Refining a minibinder against a bacterial Mrr domain protein

A phenylalanine on one of the target's strands offers a binder a broad aromatic face, with a leucine-bearing helix and charged loops nearby. The target is a bacterial restriction endonuclease type IV Mrr domain-containing protein, possibly just one domain of it. All structures and binding outcomes here were predicted by computer, and none was measured.

Target sequence: MKQGNEFWEFLINEFKSRYVVFEFKNYSEKIKQTQIYTTEKYLFQTALRNVGFIISRMGASTNAIKSAKGVLRETGKLIVNLTDYDLKEMLNMKDSGSEPSDYLFSIVDKFLLELEK

Starting binder, 88 residues: MKLAILYQTPEPDPEGIYRTLLAIKRKDPQNEERIYAAVIEVLEKTGEAKLYAYVPTDDGFEPLGPEEGEIFPSFDAAVEAAEKKFSN

A model of the two together, with the target as the first chain:
């Protein structure tokens, strides 16, 4: 089994998403819940666009994370917040011969587990 | 300086586009590592690429180049352009 395709197949099977969007933010503050809802609106405009990553340096506020969980429960859209720390970890994995997409998989899996608790 | 591919969509989307997330670590003069990033969209039918480059700031990731993306004839050309931008 090719390791790199496992995450993609997961996104297609669980979220019916043939798009993955990466949106970089230049904010001096943590991502707020209103910015989550703005991203959700964007995702609704195109069919099969159900997964997006917001990448920032300050990260997401607790309320933004709660809002992303609510969006997933109510609409099936997956909005994941990443930071430059996460990108650095993915680079370190690549340097050691591991697949960086496994990091993304672990983040999404953890996010989904937290929904059910 | 060489950008690393962090994730690349293995299939085109319904509009025929592959997306690739790339990044590189660079140390600033104070030996702090900062992350430079790029997203490259490639049209399956032509190979034409759009580059979205992002440089680190104290507050976030600032786009470097046009808001709608910079167009290149290929993925490799877009990667080379991003590497040049991040070297300056």
């Amino acid at each position: 089994m090719k390791q790199g395709n496992e995450f993609w197949e997961f996104l297609i099977n669980e979220f019916k998403s043939r798009y993955v969007v990466f949106e970089f933010k230049n904010y001096s503050e943590k991502i707020k819940q209103t910015q989550i809802y703005t991203t959700e609106k964007y995702l609704f405009q195109t069919a099969l666009r159900n997964v997006g990553f917001i990448i920032s340096r300050m990260g997401a506020s607790t309320n933004a994370i709660k809002s992303a969980k609510g969006v997933l429960r109510e609409t099936g859209k997956l909005i994941v917040n990443l930071t430059d720390y996460d990108l650095k970890e993915m680079l370190n994995m690549k340097d050691s011969g591991s697949e960086p997409s496994d990091y993304l998989f672990s983040i999404v899996d953890k996010f989904l587990l937290e929904l059910e608790k | 300086m060489k950008l690393a591919i962090l994730y690349q969509t293995p299939e085109p989307d319904p509009e025929g586009i592959y997306r690739t997330l790339l990044a590189i670590k660079r140390k600033d003069p104070q030996n702090e590592e900062r992350i430079y990033a790029a997203v490259i969209e490639v049209l399956e039918k032509t190979g034409e690429a759009k580059l979205y480059a992002y440089v680190p700031t104290d507050d976030g990731f600032e786009p470097l180049g046009p808001e709608e993306g910079e167009i290149f004839p290929s993925f490799d050309a877009a990667v080379e352009a991003a590497e040049k931008k991040f070297s300056n």

Each step applied one or more swaps to the baseline, the best design up to that point. Swaps always refer to the binder.

Step 1. Let's talk about Y7E and F61Q, which together were predicted to hurt binding. Binder Tyr7, on the first strand, had nestled among target Phe7, Phe22, Ser101 and Leu104. Glutamate hydrogen-bonded to target Trp8 but let go of Phe7 and Ser101. Binder Phe61, on the fifth strand, had covered target Phe24, Ile55, Ser56, Arg57 and Asp84, whereas glutamine made only a backbone hydrogen bond to target Asn26. Losing either ring could have been costly, and the baseline stayed.

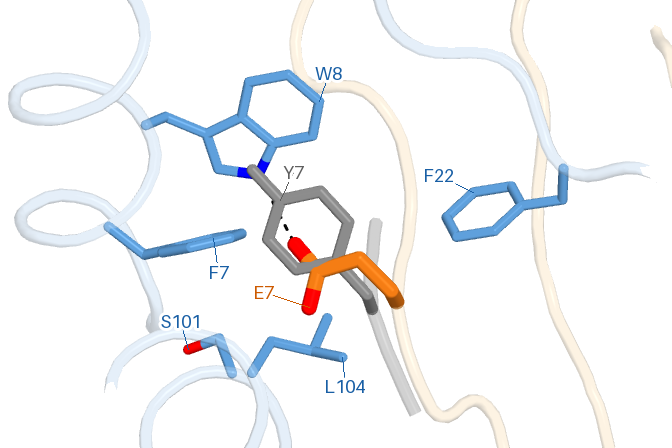
Y7E near target Phe7, Trp8, Phe22, Ser101 and Leu104, with the old side chain gray, the new one orange and target residues blue. Only one of the repeated predictions is pictured each time, with dashes for its possible hydrogen bonds; only those that persist from model to model count as bonds in the text.

Step 2. E11K left the binder about as potent as the baseline in the prediction. Binder Glu11, in a loop, had rested against target Trp8, which lysine only grazed. Elsewhere, binder Glu33 lost its salt bridge to target Lys88. Neither contact appeared essential, and the swap was not kept.

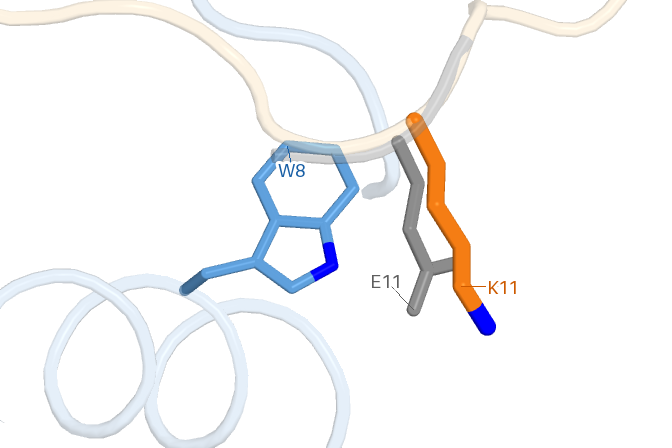
E11K beside target Trp8.

Step 3. In silico, F61L lowered the expected affinity. Leucine still touched target Phe24, but gave up Ile55, Ser56, Arg57 and Asp84, along with the backbone hydrogen bond to target Lys25. This lone swap suggested that being hydrophobic was not enough, and that the site suited a large, flat ring. Phenylalanine stayed.

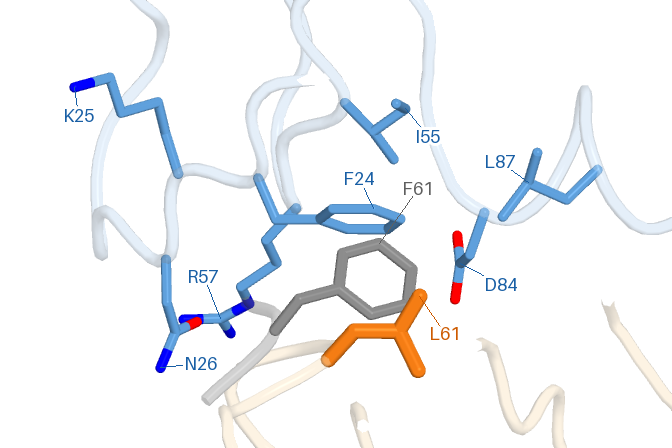
F61L among target Phe24, Lys25, Asn26, Ile55, Arg57, Asp84 and Leu87.

Step 4. Once P14D and I24T were in place, the binder was predicted to bind more tightly. Binder Pro14 had leaned on target Tyr19, while aspartate lay loosely near target Thr46, Leu48 and Arg49. The neighboring binder Glu15 gained a salt bridge to Arg49, so an acidic loop may have suited this basic spot. Position 24, on the second strand, only brushed target Leu91 before and after. Neither swap was tested alone, and both entered the baseline.

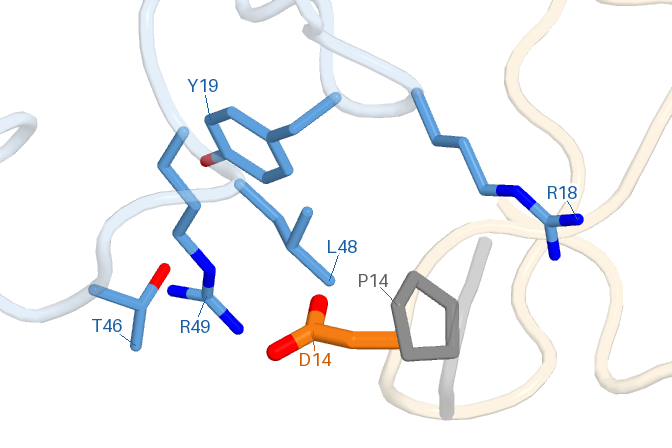
P14D near target Arg18, Tyr19, Thr46, Leu48 and Arg49.

Step 5. Next came F61E, which hurt predicted binding. Glutamate kept contact with target Phe24 but lost the rest of the ring's footprint, and it brought a negative charge close to target Asp84. Reduced packing probably mattered, as with leucine, and repulsion may have added to it. The swap was dropped.

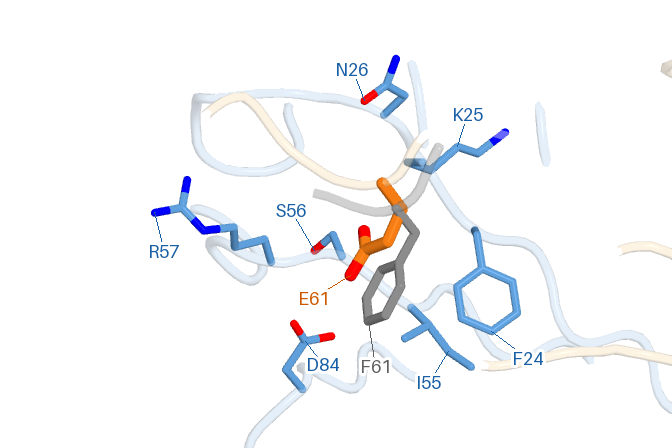
F61E among target Phe24, Lys25, Asn26, Ile55, Ser56, Arg57 and Asp84.

Step 6. P56A rendered the binder more potent in the prediction. Binder Pro56, on the fourth strand, had made no lasting target contact, and alanine only skimmed target Arg57 and Asp84. Nearby, binder Phe61 reached target Leu87, binder Asp59 formed a backbone hydrogen bond with target Ser28, and binder Arg34 no longer sat close to the like-charged Arg57, although hydrogen bonds from binder Thr57 and Asp58 were lost. Removing proline's rigid ring may have let this region settle better. The swap joined the baseline.

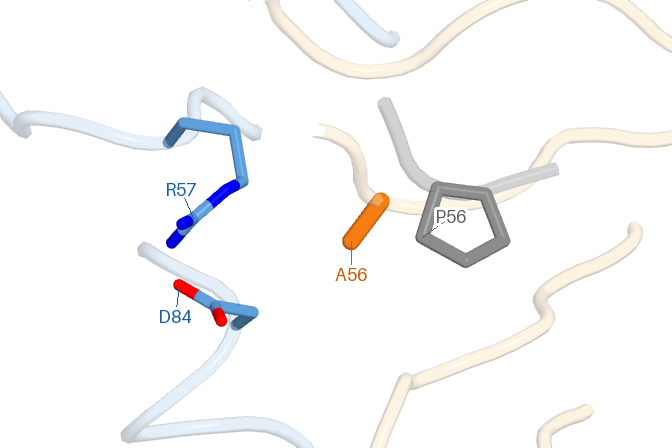
P56A beside target Arg57 and Asp84.

Step 7. In silico, L6V with P10N reduced the expected affinity. Binder Leu6 had reached target Met90, Leu91 and Pro100, but the shorter valine touched only Met90. Binder Pro10 had lain against target Trp8, where asparagine found no steady partner. Both swaps removed nonpolar contact, so either could have been responsible. Neither was kept.

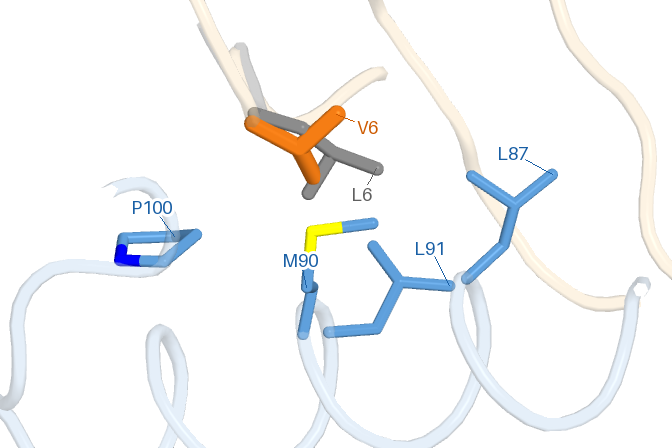
L6V near target Leu87, Met90, Leu91 and Pro100.

Step 8. With D59N in place, the modelled binder held the target about as before. This loop residue kept its backbone hydrogen bond to target Ser28 and added one to Tyr27. Such bonds need no particular side chain, which may explain why removing the charge mattered little. The baseline was unchanged.

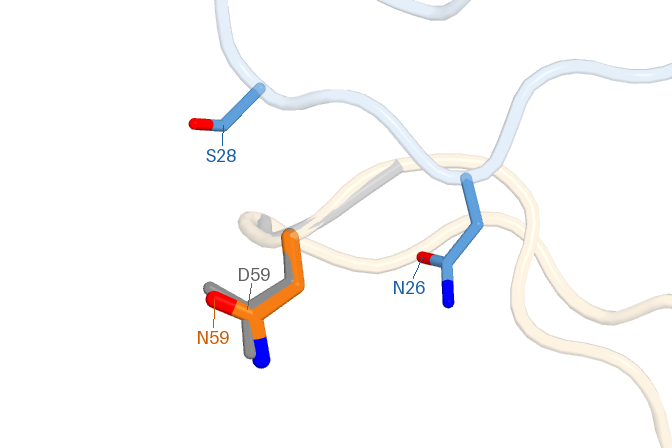
D59N beside target Asn26 and Ser28.

Step 9. Consider E11V, P12V and T24Q, which together were predicted to hurt binding. Binder Val11 kept the contact with target Trp8 and added Arg18, Val12 preserved proline's backbone hydrogen bond to Arg18, and Gln24, like threonine, only brushed target Leu91. The contacts did not explain the decline, and all three swaps were discarded.

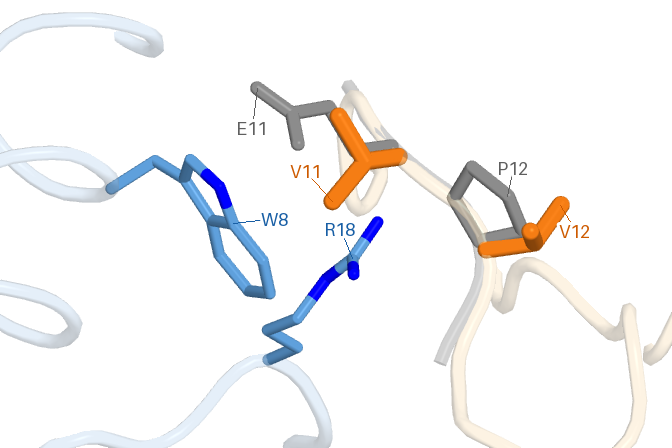
E11V and P12V near target Trp8 and Arg18.

Step 10. A23E with F61M made the binder far less potent in the prediction. Binder Ala23 had fitted against target Leu91, and glutamate put a charge against both Leu87 and Leu91, a likely burial penalty. Methionine reproduced much of binder Phe61's footprint but missed target Asp84 and Leu87. Binder Leu6 and Tyr7 also lost some packing. The blame could not be divided, and the pair was dropped.

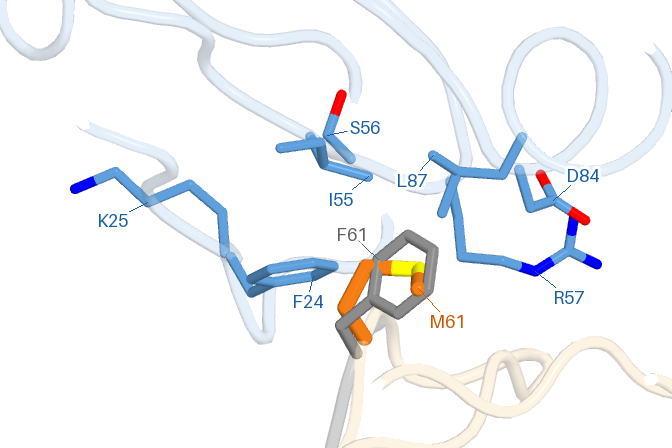
F61M among target Phe24, Lys25, Ile55, Ser56, Arg57, Asp84 and Leu87.

Step 11. In silico, R19I, L21D and K25R, all on the second strand, sharply lowered the expected affinity. Binder Ile19 touched target Tyr19 as arginine had. Binder Arg25 kept lysine's contacts with target Leu91 and Asn92 and added a salt bridge to Asp95. Binder Leu21 had spanned target Phe22 and Phe24, whereas aspartate reached only Phe22. A charge on this aromatic surface was the likeliest culprit, though it was not tested alone. The baseline stood.

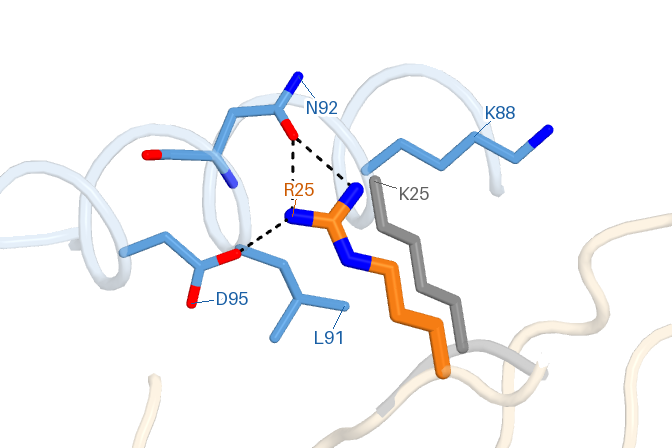
K25R near target Lys88, Leu91, Asn92 and Asp95.

Step 12. Once P10L and D14W were introduced, predicted binding loosened. Leucine met target Trp8 as proline had. Binder Asp14 by now formed a salt bridge with target Arg49, while tryptophan merely grazed target Thr46 and Leu48, and binder Glu15 lost its own bridge to Arg49. Losing this charge pairing plausibly contributed. Neither swap was retained.

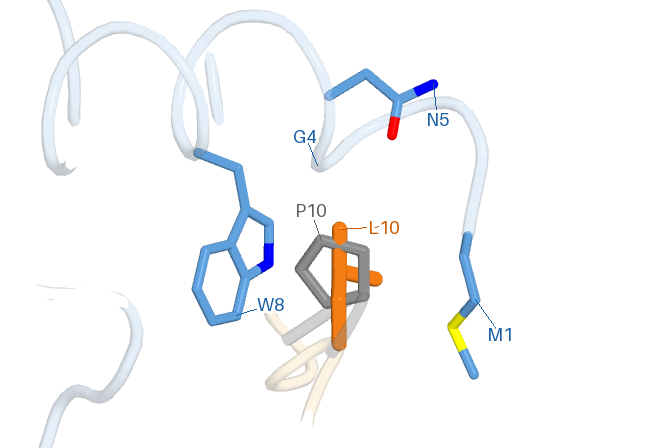
P10L near target Met1, Gly4, Asn5 and Trp8.

Step 13. Let's turn to K25E, which left predicted binding about the same. Binder Lys25 had touched target Leu91 and hydrogen-bonded to Asn92. Glutamate instead lay against target Lys88 and formed a salt bridge with it, apparently a fairly even trade. The baseline kept lysine.

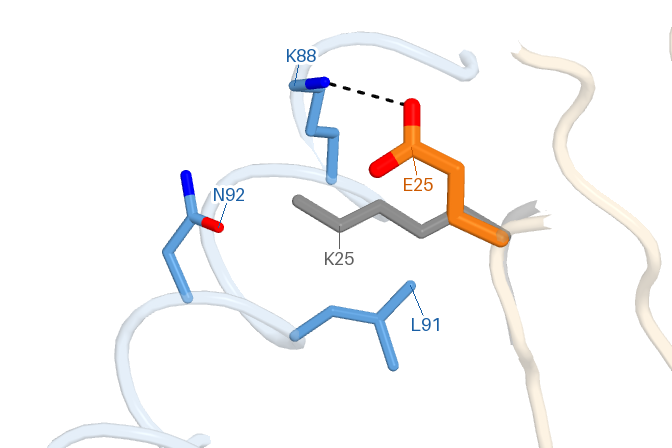
K25E near target Lys88, Leu91 and Asn92.

Step 14. E11P, K25R and I35V together rendered the binder less potent in the prediction. Proline lost binder Glu11's contact with target Trp8 and only skimmed Arg18 and Tyr19, while binder Thr9 also left Trp8. Binder Arg25 again bridged to target Asp95. On the third strand, valine kept isoleucine's partners, target Asp84, Leu87 and Lys88. A reshaped loop or thinner packing may have been responsible, and the set was dropped.

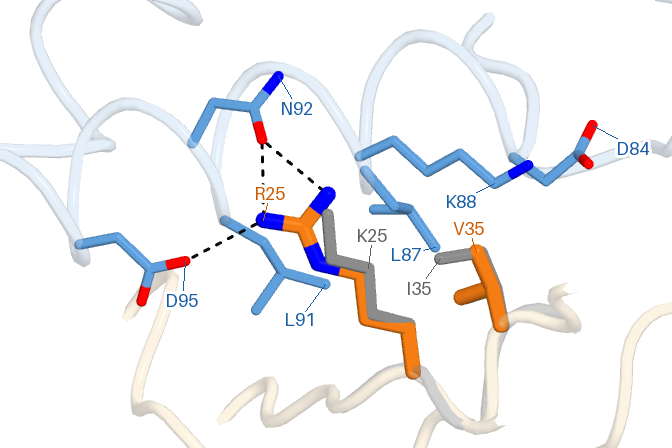
I35V and K25R near target Asp84, Leu87, Lys88, Leu91, Asn92 and Asp95.

Step 15. In silico, A37Q with G60F greatly lowered the expected affinity. Binder Ala37 had sat against target Phe24, and the longer, polar glutamine extended to Leu87 too. Phe60, like glycine, made only glancing contact around target Asn26 and Arg57, but its binder neighbors Asp59 and Phe61 lost their backbone hydrogen bonds to target Ser28 and Lys25. Crowding at 37 or the loss of glycine's flexibility could have displaced this edge. Both swaps were set aside.

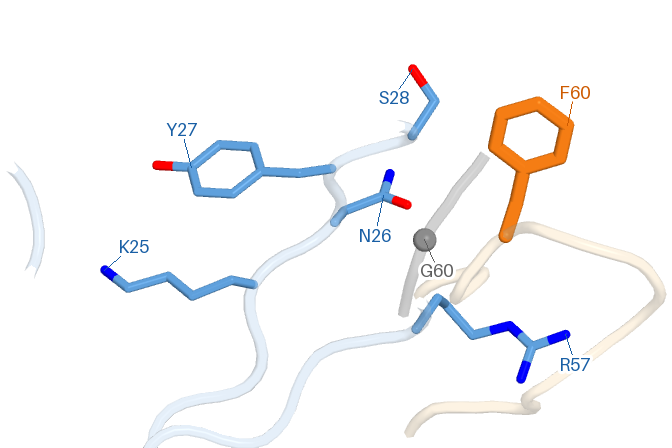
G60F near target Lys25, Asn26, Tyr27, Ser28 and Arg57.

Step 16. Once K25E, E32I and D59N were combined, the binder was predicted to bind more tightly. Binder Glu25 again traded target Leu91 and Asn92 for a salt bridge to Lys88, and Asn59 kept the backbone bond to target Ser28. Position 32 made no steady target contact as either residue. Elsewhere, binder Met1 reached target Leu91 and binder Glu11 hydrogen-bonded to target Trp8. K25E and D59N had each been neutral alone, so the gain may have come from E32I indirectly or from the combination. All three entered the baseline.

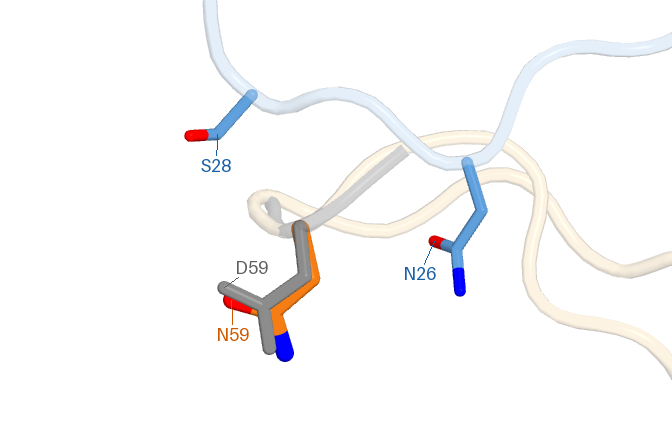
D59N beside target Asn26 and Ser28.

Step 17. Let's talk about P10F and F61D, which were predicted to hurt binding badly. Binder Phe10 added target Gly4 and Asn5 to proline's contact with Trp8. Binder Asp61 kept target Phe24 and the backbone bond to target Lys25, but lost the ring's other partners. The earlier lone swaps at 61 made this the likelier cause. Neither swap was kept.

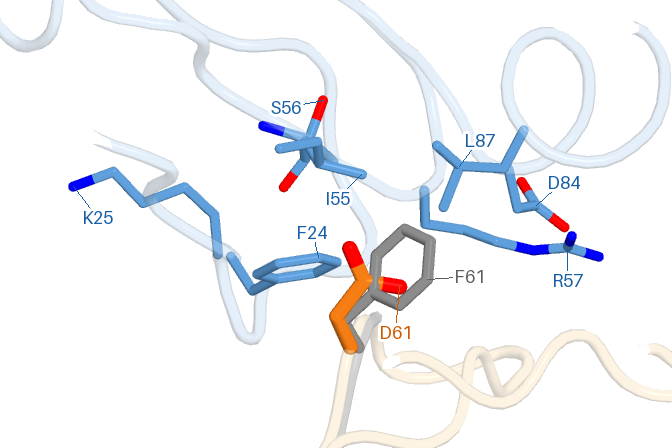
F61D among target Phe24, Lys25, Ile55, Ser56, Arg57, Asp84 and Leu87.

The best design came from step 16 and carried P14D, I24T, K25E, E32I, P56A and D59N. It was predicted to bind far better than the starting binder, with a confidently modelled interface.

Final binder: MKLAILYQTPEPDDEGIYRTLLATERKDPQNIERIYAAVIEVLEKTGEAKLYAYVATDNGFEPLGPEEGEIFPSFDAAVEAAEKKFSN

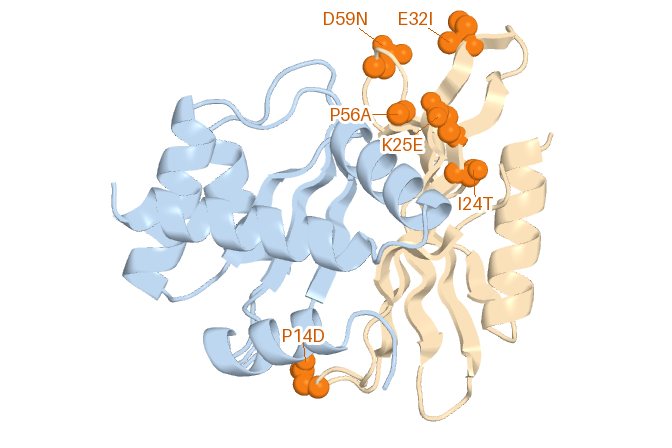
The final complex, with the target pale blue, the binder pale orange and side chains that differ from the start shown as orange spheres.

Against this target, the predictions favored nonpolar coverage of target Phe24 and its surroundings. The clearest preference was for phenylalanine at binder position 61, since every design that replaced it fared worse. Binder Leu21, Ala37, Val39 and Tyr54 completed that cover. Evidence from combined swaps also favored an aromatic Tyr7 against target Phe7 and Phe22, a full-length Leu6 against target Met90 and Leu91, and a small Ala23 against Leu91.

At the rim, the predictions favored acidic binder residues at 14 and 15, facing target Arg49, and tolerated glutamate at 25, facing target Lys88. They preferred alanine to proline at binder position 56, and the better designs kept Gly60 and the backbone bonds to target Lys25 and Ser28. They argued against shrinking the hydrophobic anchors, crowding the small residues, or placing charged or polar side chains on the target's aromatic and leucine patches, even when a swap offered a new contact in return.